The target is a bacterial catechol-2,3-dioxygenase.

Target sequence: MEVKELGHIVLYVENLERSRKFYGEVLGWNEAARIGTRGAMFTSGRTHHELLLLEVGEGATPIPEGRRVGMYHFGLKVGESDDELRQALDELKKANVTIVGATDHGVTHSLYIEDPDGNELELYIDVQPAIWKEDPSAVVAPNLPLRL

Starting minibinder: QLLPADAKIIEMLDYYNDDGNLQVVVIYRDDKNRPHIVVFPAGSTNTTKTITLPLGDDDDDDDKDVEVHVRLTRNDGVTVWWKDDDGDLVWWRV

A model of the two together, with the target as the first chain:
Amino acid sequence: MEVKELGHIVLYVENLERSRKFYGEVLGWNEAARIGTRGAMFTSGRTHHELLLLEVGEGATPIPEGRRVGMYHFGLKVGESDDELRQALDELKKANVTIVGATDHGVTHSLYIEDPDGNELELYIDVQPAIWKEDPSAVVAPNLPLRL
Amino acid sequence: QLLPADAKIIEMLDYYNDDGNLQVVVIYRDDKNRPHIVVFPAGSTNTTKTITLPLGDDDDDDDKDVEVHVRLTRNDGVTVWWKDDDGDLVWWRV
């Protein structure tokens, strides 16, 4: 058995319409399908879906504060350049999205945000992709300040 | 490897880095009122990261009073940001 790619992620969300606005309208992830009134699928066109949102409602246990076992964050490529990352930051500010931070990871320039339920997302562009393809240890470069 | 004796400490927080190790971040001003961001392992005297602001500026402008902001993240991490001379945001997820 061999994993070929990361296919999709499924998130429980408190409020589907709120999260559809965030992922679809704010992030520009194309909504490929609805599943009744409780689900929505998104794709960039790479595959049939990359994200599935499933509504669980206000009574569900929220994401805990602090370090805990579970998903830390997941990454979404949002462009090829710092200019596109700056444009993303401007759009996120206008949409009043929580900005958690940004950093230069060496192999990526990354912007960190929260979704409406408190999931952390890394929005990134790749810096010189050939570097990590030739030397995978490049992914452990020290974090540096990022100007946006 | 220690803060200067006359450092004016503005902020001191502990947090967990991405490796899960407890760190301390200190924001202090030197005798020229320049902010420094220093990171070291909790209980250690060895600093691992140091930044003096403003970054990479060859202009010797009098207006170097940079305000540094810090926020704890939901995952017990920390992020730091400031505005540079052009008014652009500079971020550091330490």
């Amino acid at each position: 058995m061999e994993v070929k790619e990361l296919g999709h992620i499924v998130l429980y969300v408190e409020n589907l319409e709120r999260s559809r606005k965030f992922y679809g309208e704010v992030l520009g992830w194309n909504e490929a399908a609805r599943i009744g009134t409780r689900g929505a699928m998104f794709t960039s066109g790479r595959t049939h879906h990359e994200l599935l949102l499933l509504e669980v409602g206000e009574g569900a246990t929220p994401i805990p504060e602090g370090r805990r076992v579970g998903m830390y964050h997941f990454g979404l490529k949002v462009g090829e350049s710092d200019d596109e990352l700056r444009q993303a930051l401007d759009e996120l500010k206008k949409a009043n999205v929580t900005i958690v931070g940004a950093t230069d990871h060496g192999v990526t320039h990354s912007l960190y945000i929260e979704d409406p339920d408190g999931n952390e997302l890394e929005l990134y562009i790749d810096v010189q992709p050939a570097i990590w393809k030739e030397d995978p240890s490049a992914v452990v470069a020290p974090n540096l300040p990022l100007r946006l | 490897q220690l803060l200067p004796a006359d450092a004016k400490i503005i902020e001191m927080l502990d947090y967990y880095n991405d490796d899960g190790n407890l760190q301390v971040v200190v924001i202090y001003r030197d005798d020229k009122n320049r902010p420094h961001i220093v990171v070291f392992p909790a209980g250690s005297t060895n600093t691992t990261k140091t930044i003096t602001l403003p970054l990479g500026d060859d202009d010797d402008d009098d207006d170097k009073d940079v305000e540094v902001h810090v926020r704890l993240t939901r995952n017990d991490g920390v992020t730091v940001w400031w505005k540079d001379d052009d008014g652009d945001l500079v971020w550091w997820r330490v």

The structures here are computed rather than measured, so every effect on binding is a prediction too.

## Mutant 1: N75→M, R93→L

Binder N75 rests against target Y72. Binder R93 hydrogen-bonds to that tyrosine, pairs backbones with target A102, lies against T103 and Y112, and forms a salt bridge with E120. Replacing both is predicted to impair binding, so the starting design remains the running best. The mutant cannot be placed reliably on the target. Hydrophobic side chains may suit this partly polar site poorly, though either swap could be responsible.

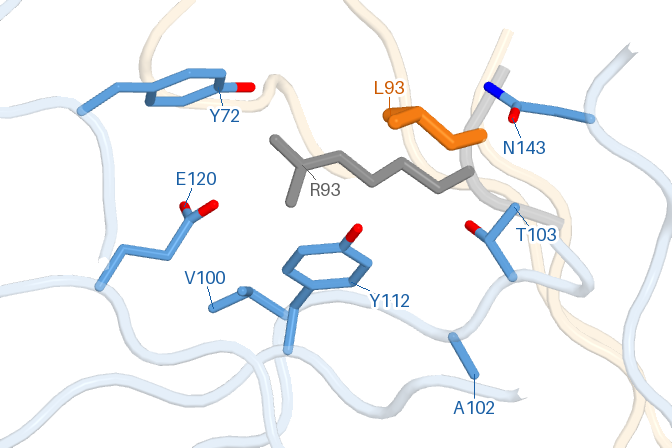
R93→L near target Y72, Y112 and E120, with the old side chain gray, the new one orange and target residues blue. Dashes in these pictures mark polar contacts in a single prediction; a bond that most other predictions lack is treated as absent in the text.

## Mutant 2: R74→S, L89→A

Binder R74 bonds to the backbones of target I63 and G66 and forms a salt bridge with E65; binder L89 pairs backbones with target L148. Predicted binding is essentially unchanged, and neither swap is kept. Both backbone-to-backbone bonds survive, and S74 finds target E114, suggesting that the long side chains are dispensable.

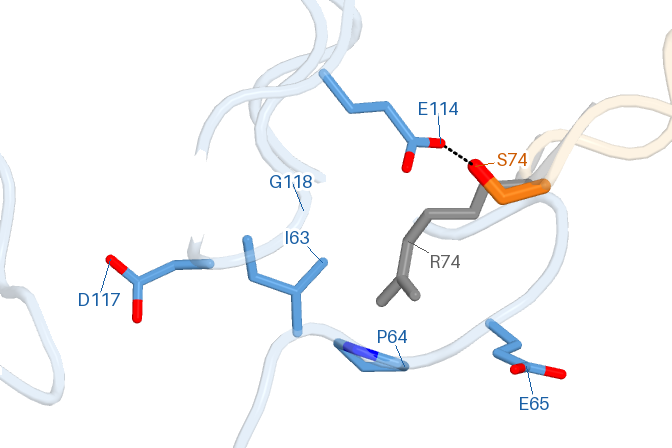
R74→S with target I63, E65 and E114.

## Mutant 3: K49→Q, V90→P

Binder K49 only grazes target N143, while V90 leans on target R147. This pair is predicted to improve binding and becomes the running best. Q49 hydrogen-bonds to the N143 backbone, and binder T79 gains a bond to the target V100 backbone. P90 makes no lasting contact, but neighboring L89 now meets target A102 and L146. These gains presumably outweigh a few contacts lost elsewhere.

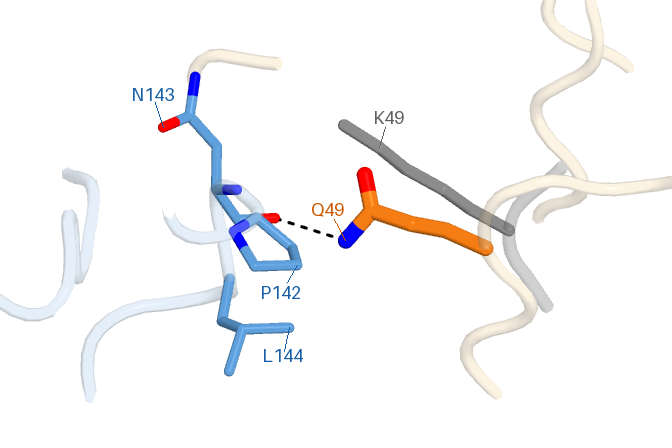
K49→Q beside target P142, N143 and L144.

## Mutant 4: D6→G, T79→N

Binder D6 sits in a loop without a target partner, and T79 holds its new bond to target V100. The swaps are predicted to impair binding and are dropped. N79 merely brushes target V100 and G101. The missing hydrogen bond may matter, as may glycine's added flexibility.

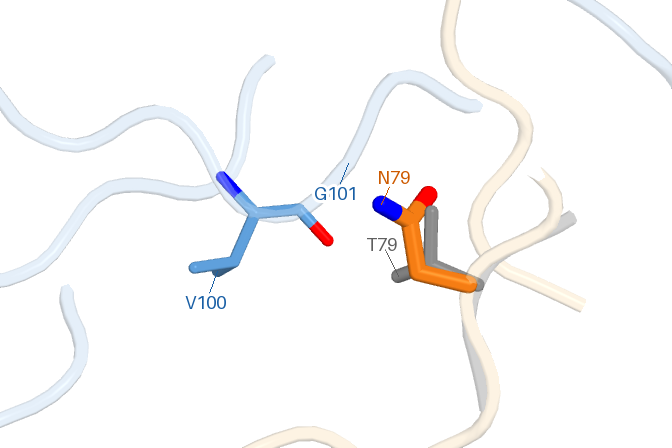
T79→N beside target V100 and G101.

## Mutant 5: D59→S, L89→E

Binder loop residue D59 does not engage the target, whereas L89 nestles against target A102, L146 and L148. Here the swaps are predicted to impair binding, and the running best stands. Neither new residue holds a contact. Glutamate plausibly gives up hydrophobic packing without finding a charged partner in this pose.

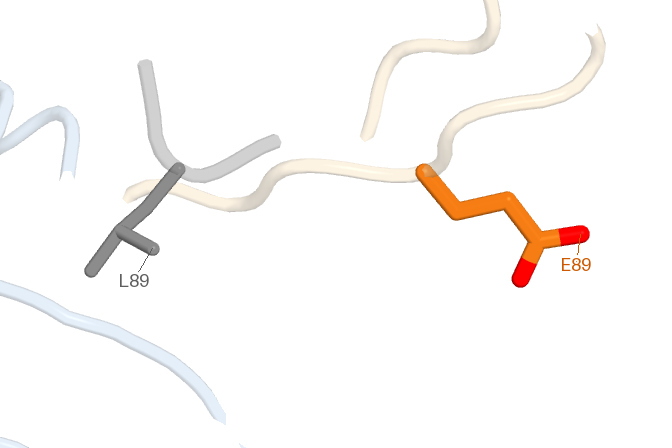
L89→E, with the old binder overlaid on the new pose and no target residue near enough to draw.

## Mutant 6: T50→I, T79→N

Binder T50 has no target partner, and T79 bonds to the target V100 backbone. The combination is predicted to impair binding and is discarded. N79 touches V100 but again lacks the hydrogen bond, and binder L89 slips off target A102. I50 makes no contact, though an indirect effect remains possible.

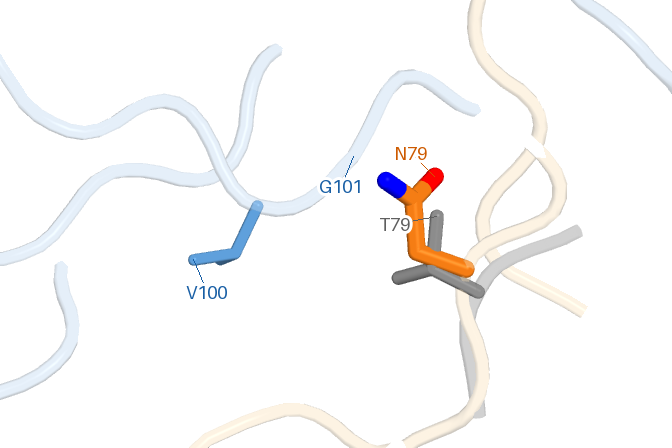
T79→N with target V100 and G101.

## Mutant 7: R74→A, N75→Q

In the running best, binder R74 reaches target I63, E65, G66, E114 and G118, while N75 lies against target Y72 and bonds to its backbone. Swapping both is predicted to impair binding severely, so neither is retained. No trustworthy pose emerges. Since serine was tolerated at 74, suspicion falls on position 75, also changed in mutant 1, but it is never tested alone.

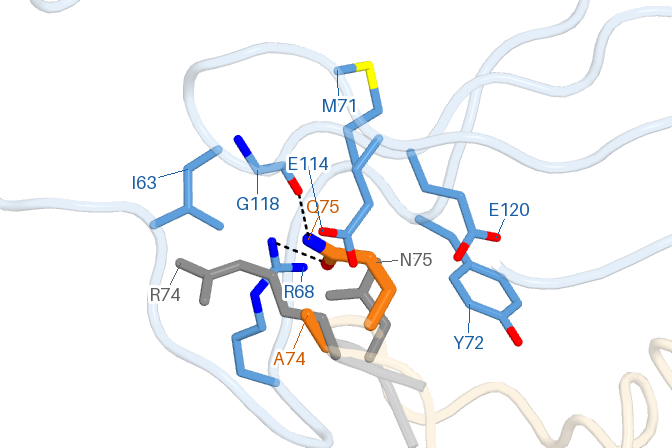
R74→A and N75→Q near target I63, Y72 and E114.

## Mutant 8: D19→Y, G20→N

Binder D19 has no regular partner, and G20 just skims target R67. Together the swaps are predicted to improve binding, giving a new running best. Y19 lies against target V140 and bonds to the V139 backbone, while N20 hydrogen-bonds to R67. Both larger side chains seem to reach previously unused surface.

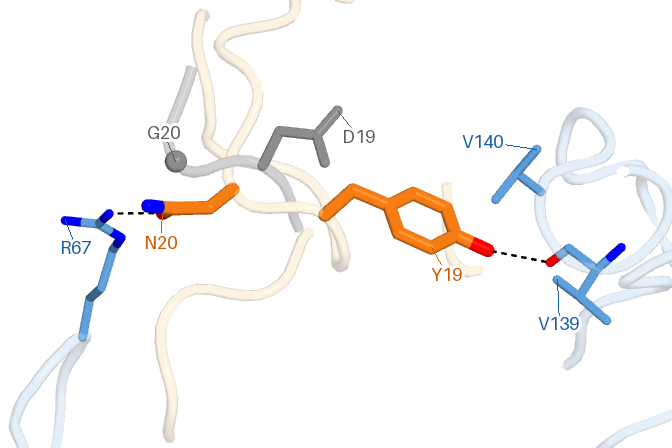
D19→Y and G20→N with target R67, V139 and V140.

## Mutant 9: Y16→L, R93→G

Binder Y16 rests on target R67, and R93 ties together target Y72, G101, A102, T103, Y112 and E120. These swaps are predicted to impair binding greatly and are left behind. L16 still meets R67, but G93 retains only a glancing touch of T103. Emptying that site is the likelier cause, particularly as the backbone bonds go too.

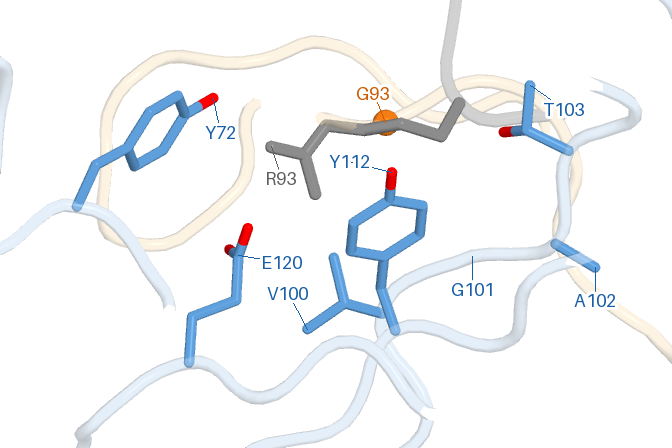
R93→G among target Y72, A102, T103, Y112 and E120.

## Mutant 10: D88→Y, L89→Y

Binder D88 forms a salt bridge with target R147, and binder L89 contacts the target's own L89, L146 and L148. Two tyrosines leave predicted binding about level and are not adopted. Neither ring settles on the target. However, binder D84 now pairs with R147 and D76 with target R67, which may compensate.

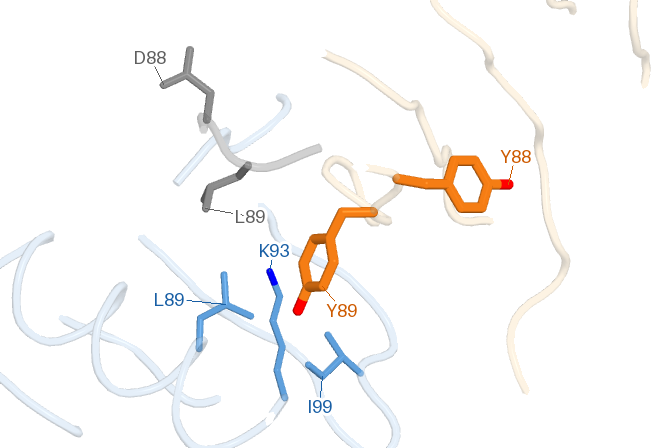
D88→Y and L89→Y near target L89, K93 and I99, with the old binder overlaid on the new pose.

## Mutant 11: L89→E, P90→V

Binder L89 sits against those three target leucines, and P90 contributes no lasting contact. The pair is predicted to improve binding and takes over as the running best. E89 forms a salt bridge with target K93 and pairs backbones with L148; V90 covers target P145 and R147. Binder R71 gains a bond to the target I99 backbone, although Y19 loses its contacts.

Why the contrast with mutant 5? Valine favors strands far more than proline does, so restoring it may position the glutamate, though the backgrounds also differ elsewhere.

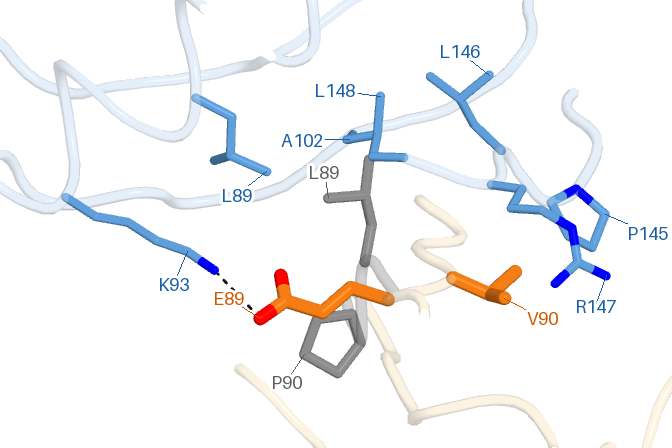
L89→E and P90→V with target K93, P145, R147 and L148.

## Mutant 12: A42→K, T79→N

Binder A42 is a loop residue with no target partner, and T79 now only rests against target G101. This mutant is predicted to improve binding, and both swaps enter the running best. N79 contacts target V100 and G101 and bonds to the V100 backbone, while binder W91 gains target L148. In mutants 4 and 6 asparagine cost that bond; here it supplies it, which may explain the reversal. K42 makes no contact, but its share is unknown.

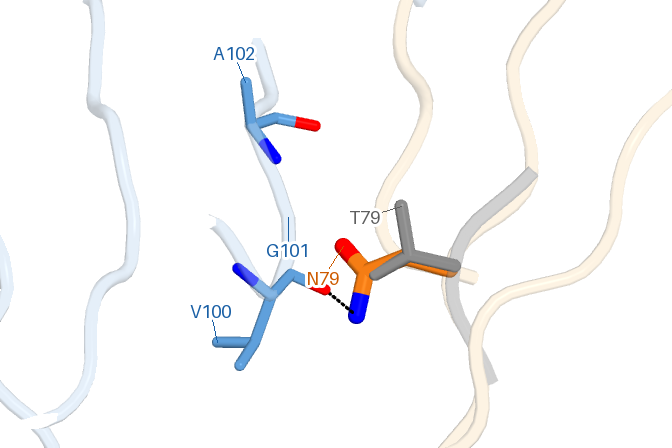
T79→N alongside target V100, G101 and A102.

## Mutant 13: D88→E, R93→K

Binder D88 by now only brushes target R147 and L148, while R93 holds its network around target Y72, Y112 and E120. Predicted binding hardly moves, so the running best stays. E88 leans on R147, and K93 preserves everything except the E120 salt bridge. A long side chain with a hydrogen-bonding tip seems to matter more than that particular ion pair.

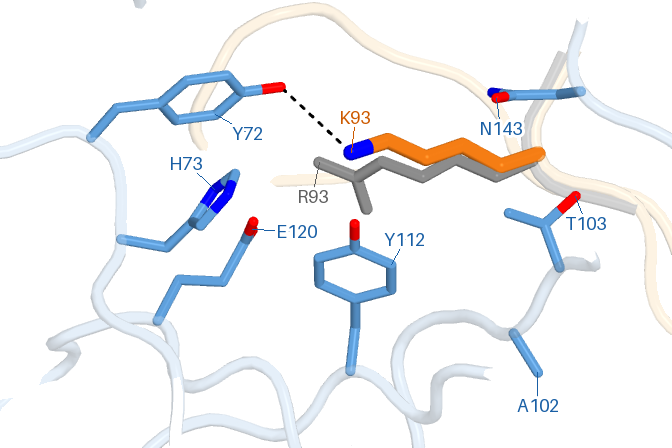
R93→K with target Y72, T103, Y112 and E120.

## Mutant 14: H36→A, V39→R

Binder H36 and V39 share the third strand, and neither engages the target. Changing them is predicted to impair binding, and the mutant is set aside. The new residues make no contacts either, yet binder Q49 loses target N143 and I51 loses target P145. A disturbance of the binder's sheet could be responsible.

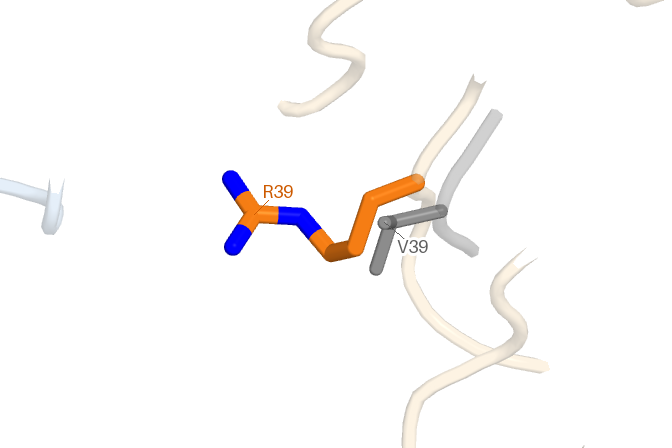
V39→R, with no target residue close enough to show.

## Mutant 15: V39→R, T50→I

Binder V39 and T50 are strand residues without target partners. Their replacement is predicted to impair binding and is not carried forward. Neither reaches the target, and binder D76 loses its salt bridge with target R67. The contacts explain little, but each swap has now appeared in two mutants with weaker predicted binding.

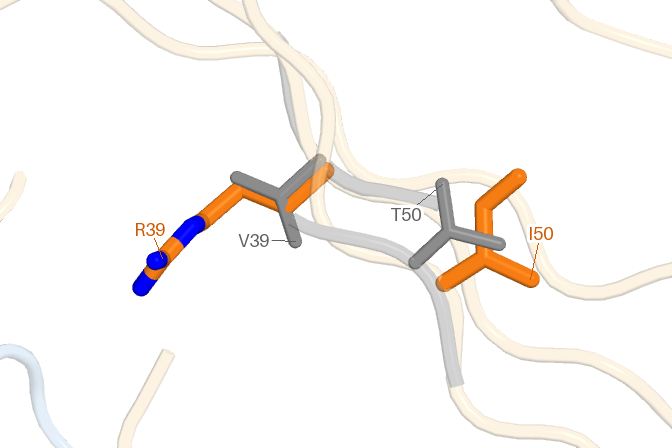
V39→R and T50→I, with no target residue within drawing range.

## Mutant 16: K32→D, D76→G

Binder K32 has no target partner, whereas D76 grips target R67 through a salt bridge and a bond to its backbone. The prediction is for little change in binding, and the swaps are not kept. Neither new residue contacts the target, but binder N75 regains its bond to the target Y72 backbone. D76 appears less essential than its contacts suggest.

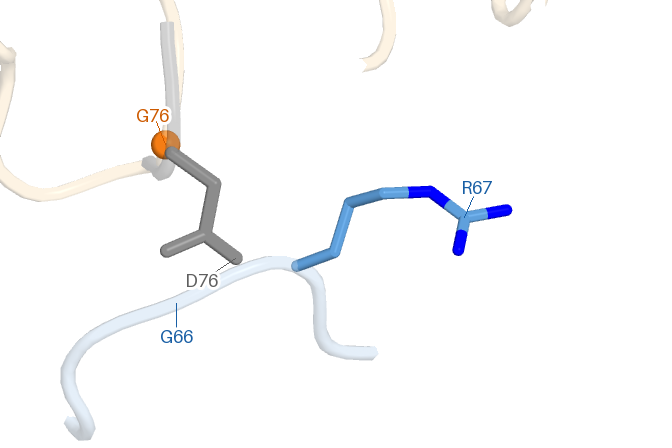
D76→G beside target G66 and R67.

## Mutant 17: R71→F, D84→Y

Binder R71 bonds to the target I99 backbone and lies along V100; D84 forms a salt bridge with target R147. The two swaps are predicted to impair binding sharply and are dropped. F71 scarcely reaches V100, Y84 holds no contact, and polar links from binder D18, Q49 and D76 disappear. Phenylalanine cannot donate arginine's hydrogen bond, nor tyrosine supply aspartate's charge, so both may contribute.

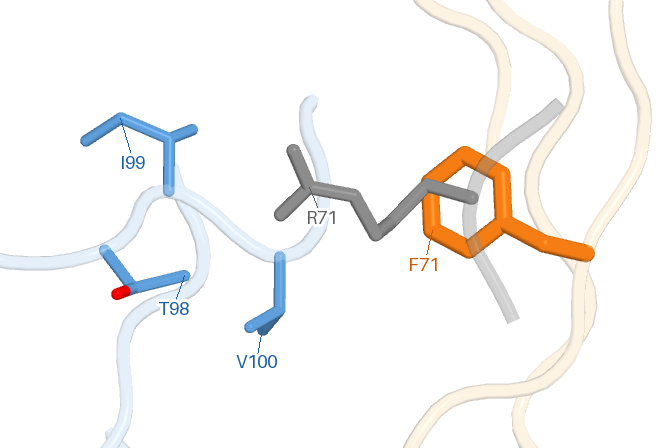
R71→F near target T98, I99 and V100.

## The final design

Mutant 12 is the overall best, with a confidently modeled interface and much better predicted binding than the start. It carries D19→Y, G20→N, A42→K, K49→Q, T79→N and L89→E, with valine restored at 90.

Final sequence: QLLPADAKIIEMLDYYNDYNNLQVVVIYRDDKNRPHIVVFPKGSTNTTQTITLPLGDDDDDDDKDVEVHVRLTRNDGVNVWWKDDDGDEVWWRV

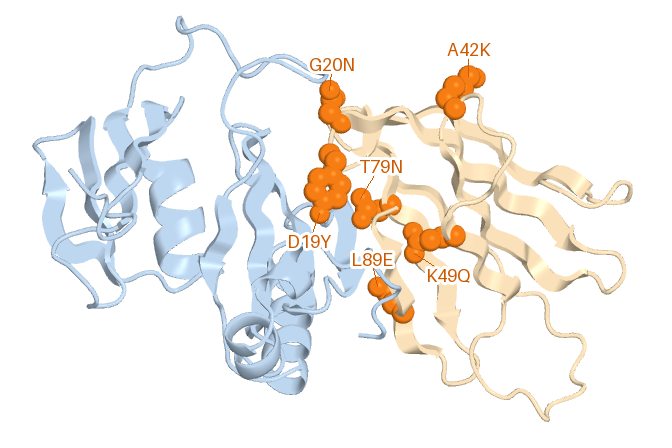
The final complex, with the target pale blue, the binder pale orange and side chains differing from the start as orange spheres.

The predictions favor a binder whose last strand, residues 89–93, makes backbone bonds to target A102, L146 and L148. They favor glutamate at 89 facing target K93, accompanied by valine at 90, and arginine or lysine at 93 reaching target Y72. Binder W91 and W92 cover the patches around target I99–A102 and L144–P145, though neither was varied.

Around this strand, the favored design uses amides at 20, 49 and 79 to hydrogen-bond with target R67 and the N143 and V100 backbones; N79 depends on its context. It also keeps R71, N75 and D84, while positions 74, 76 and 88 show some tolerance. With the caveat that every swap came in a pair, the predictions argue against leucine or glycine at 93, longer side chains at 75, aromatics at 71 and 84 together, and V39→R or T50→I in the supporting strands.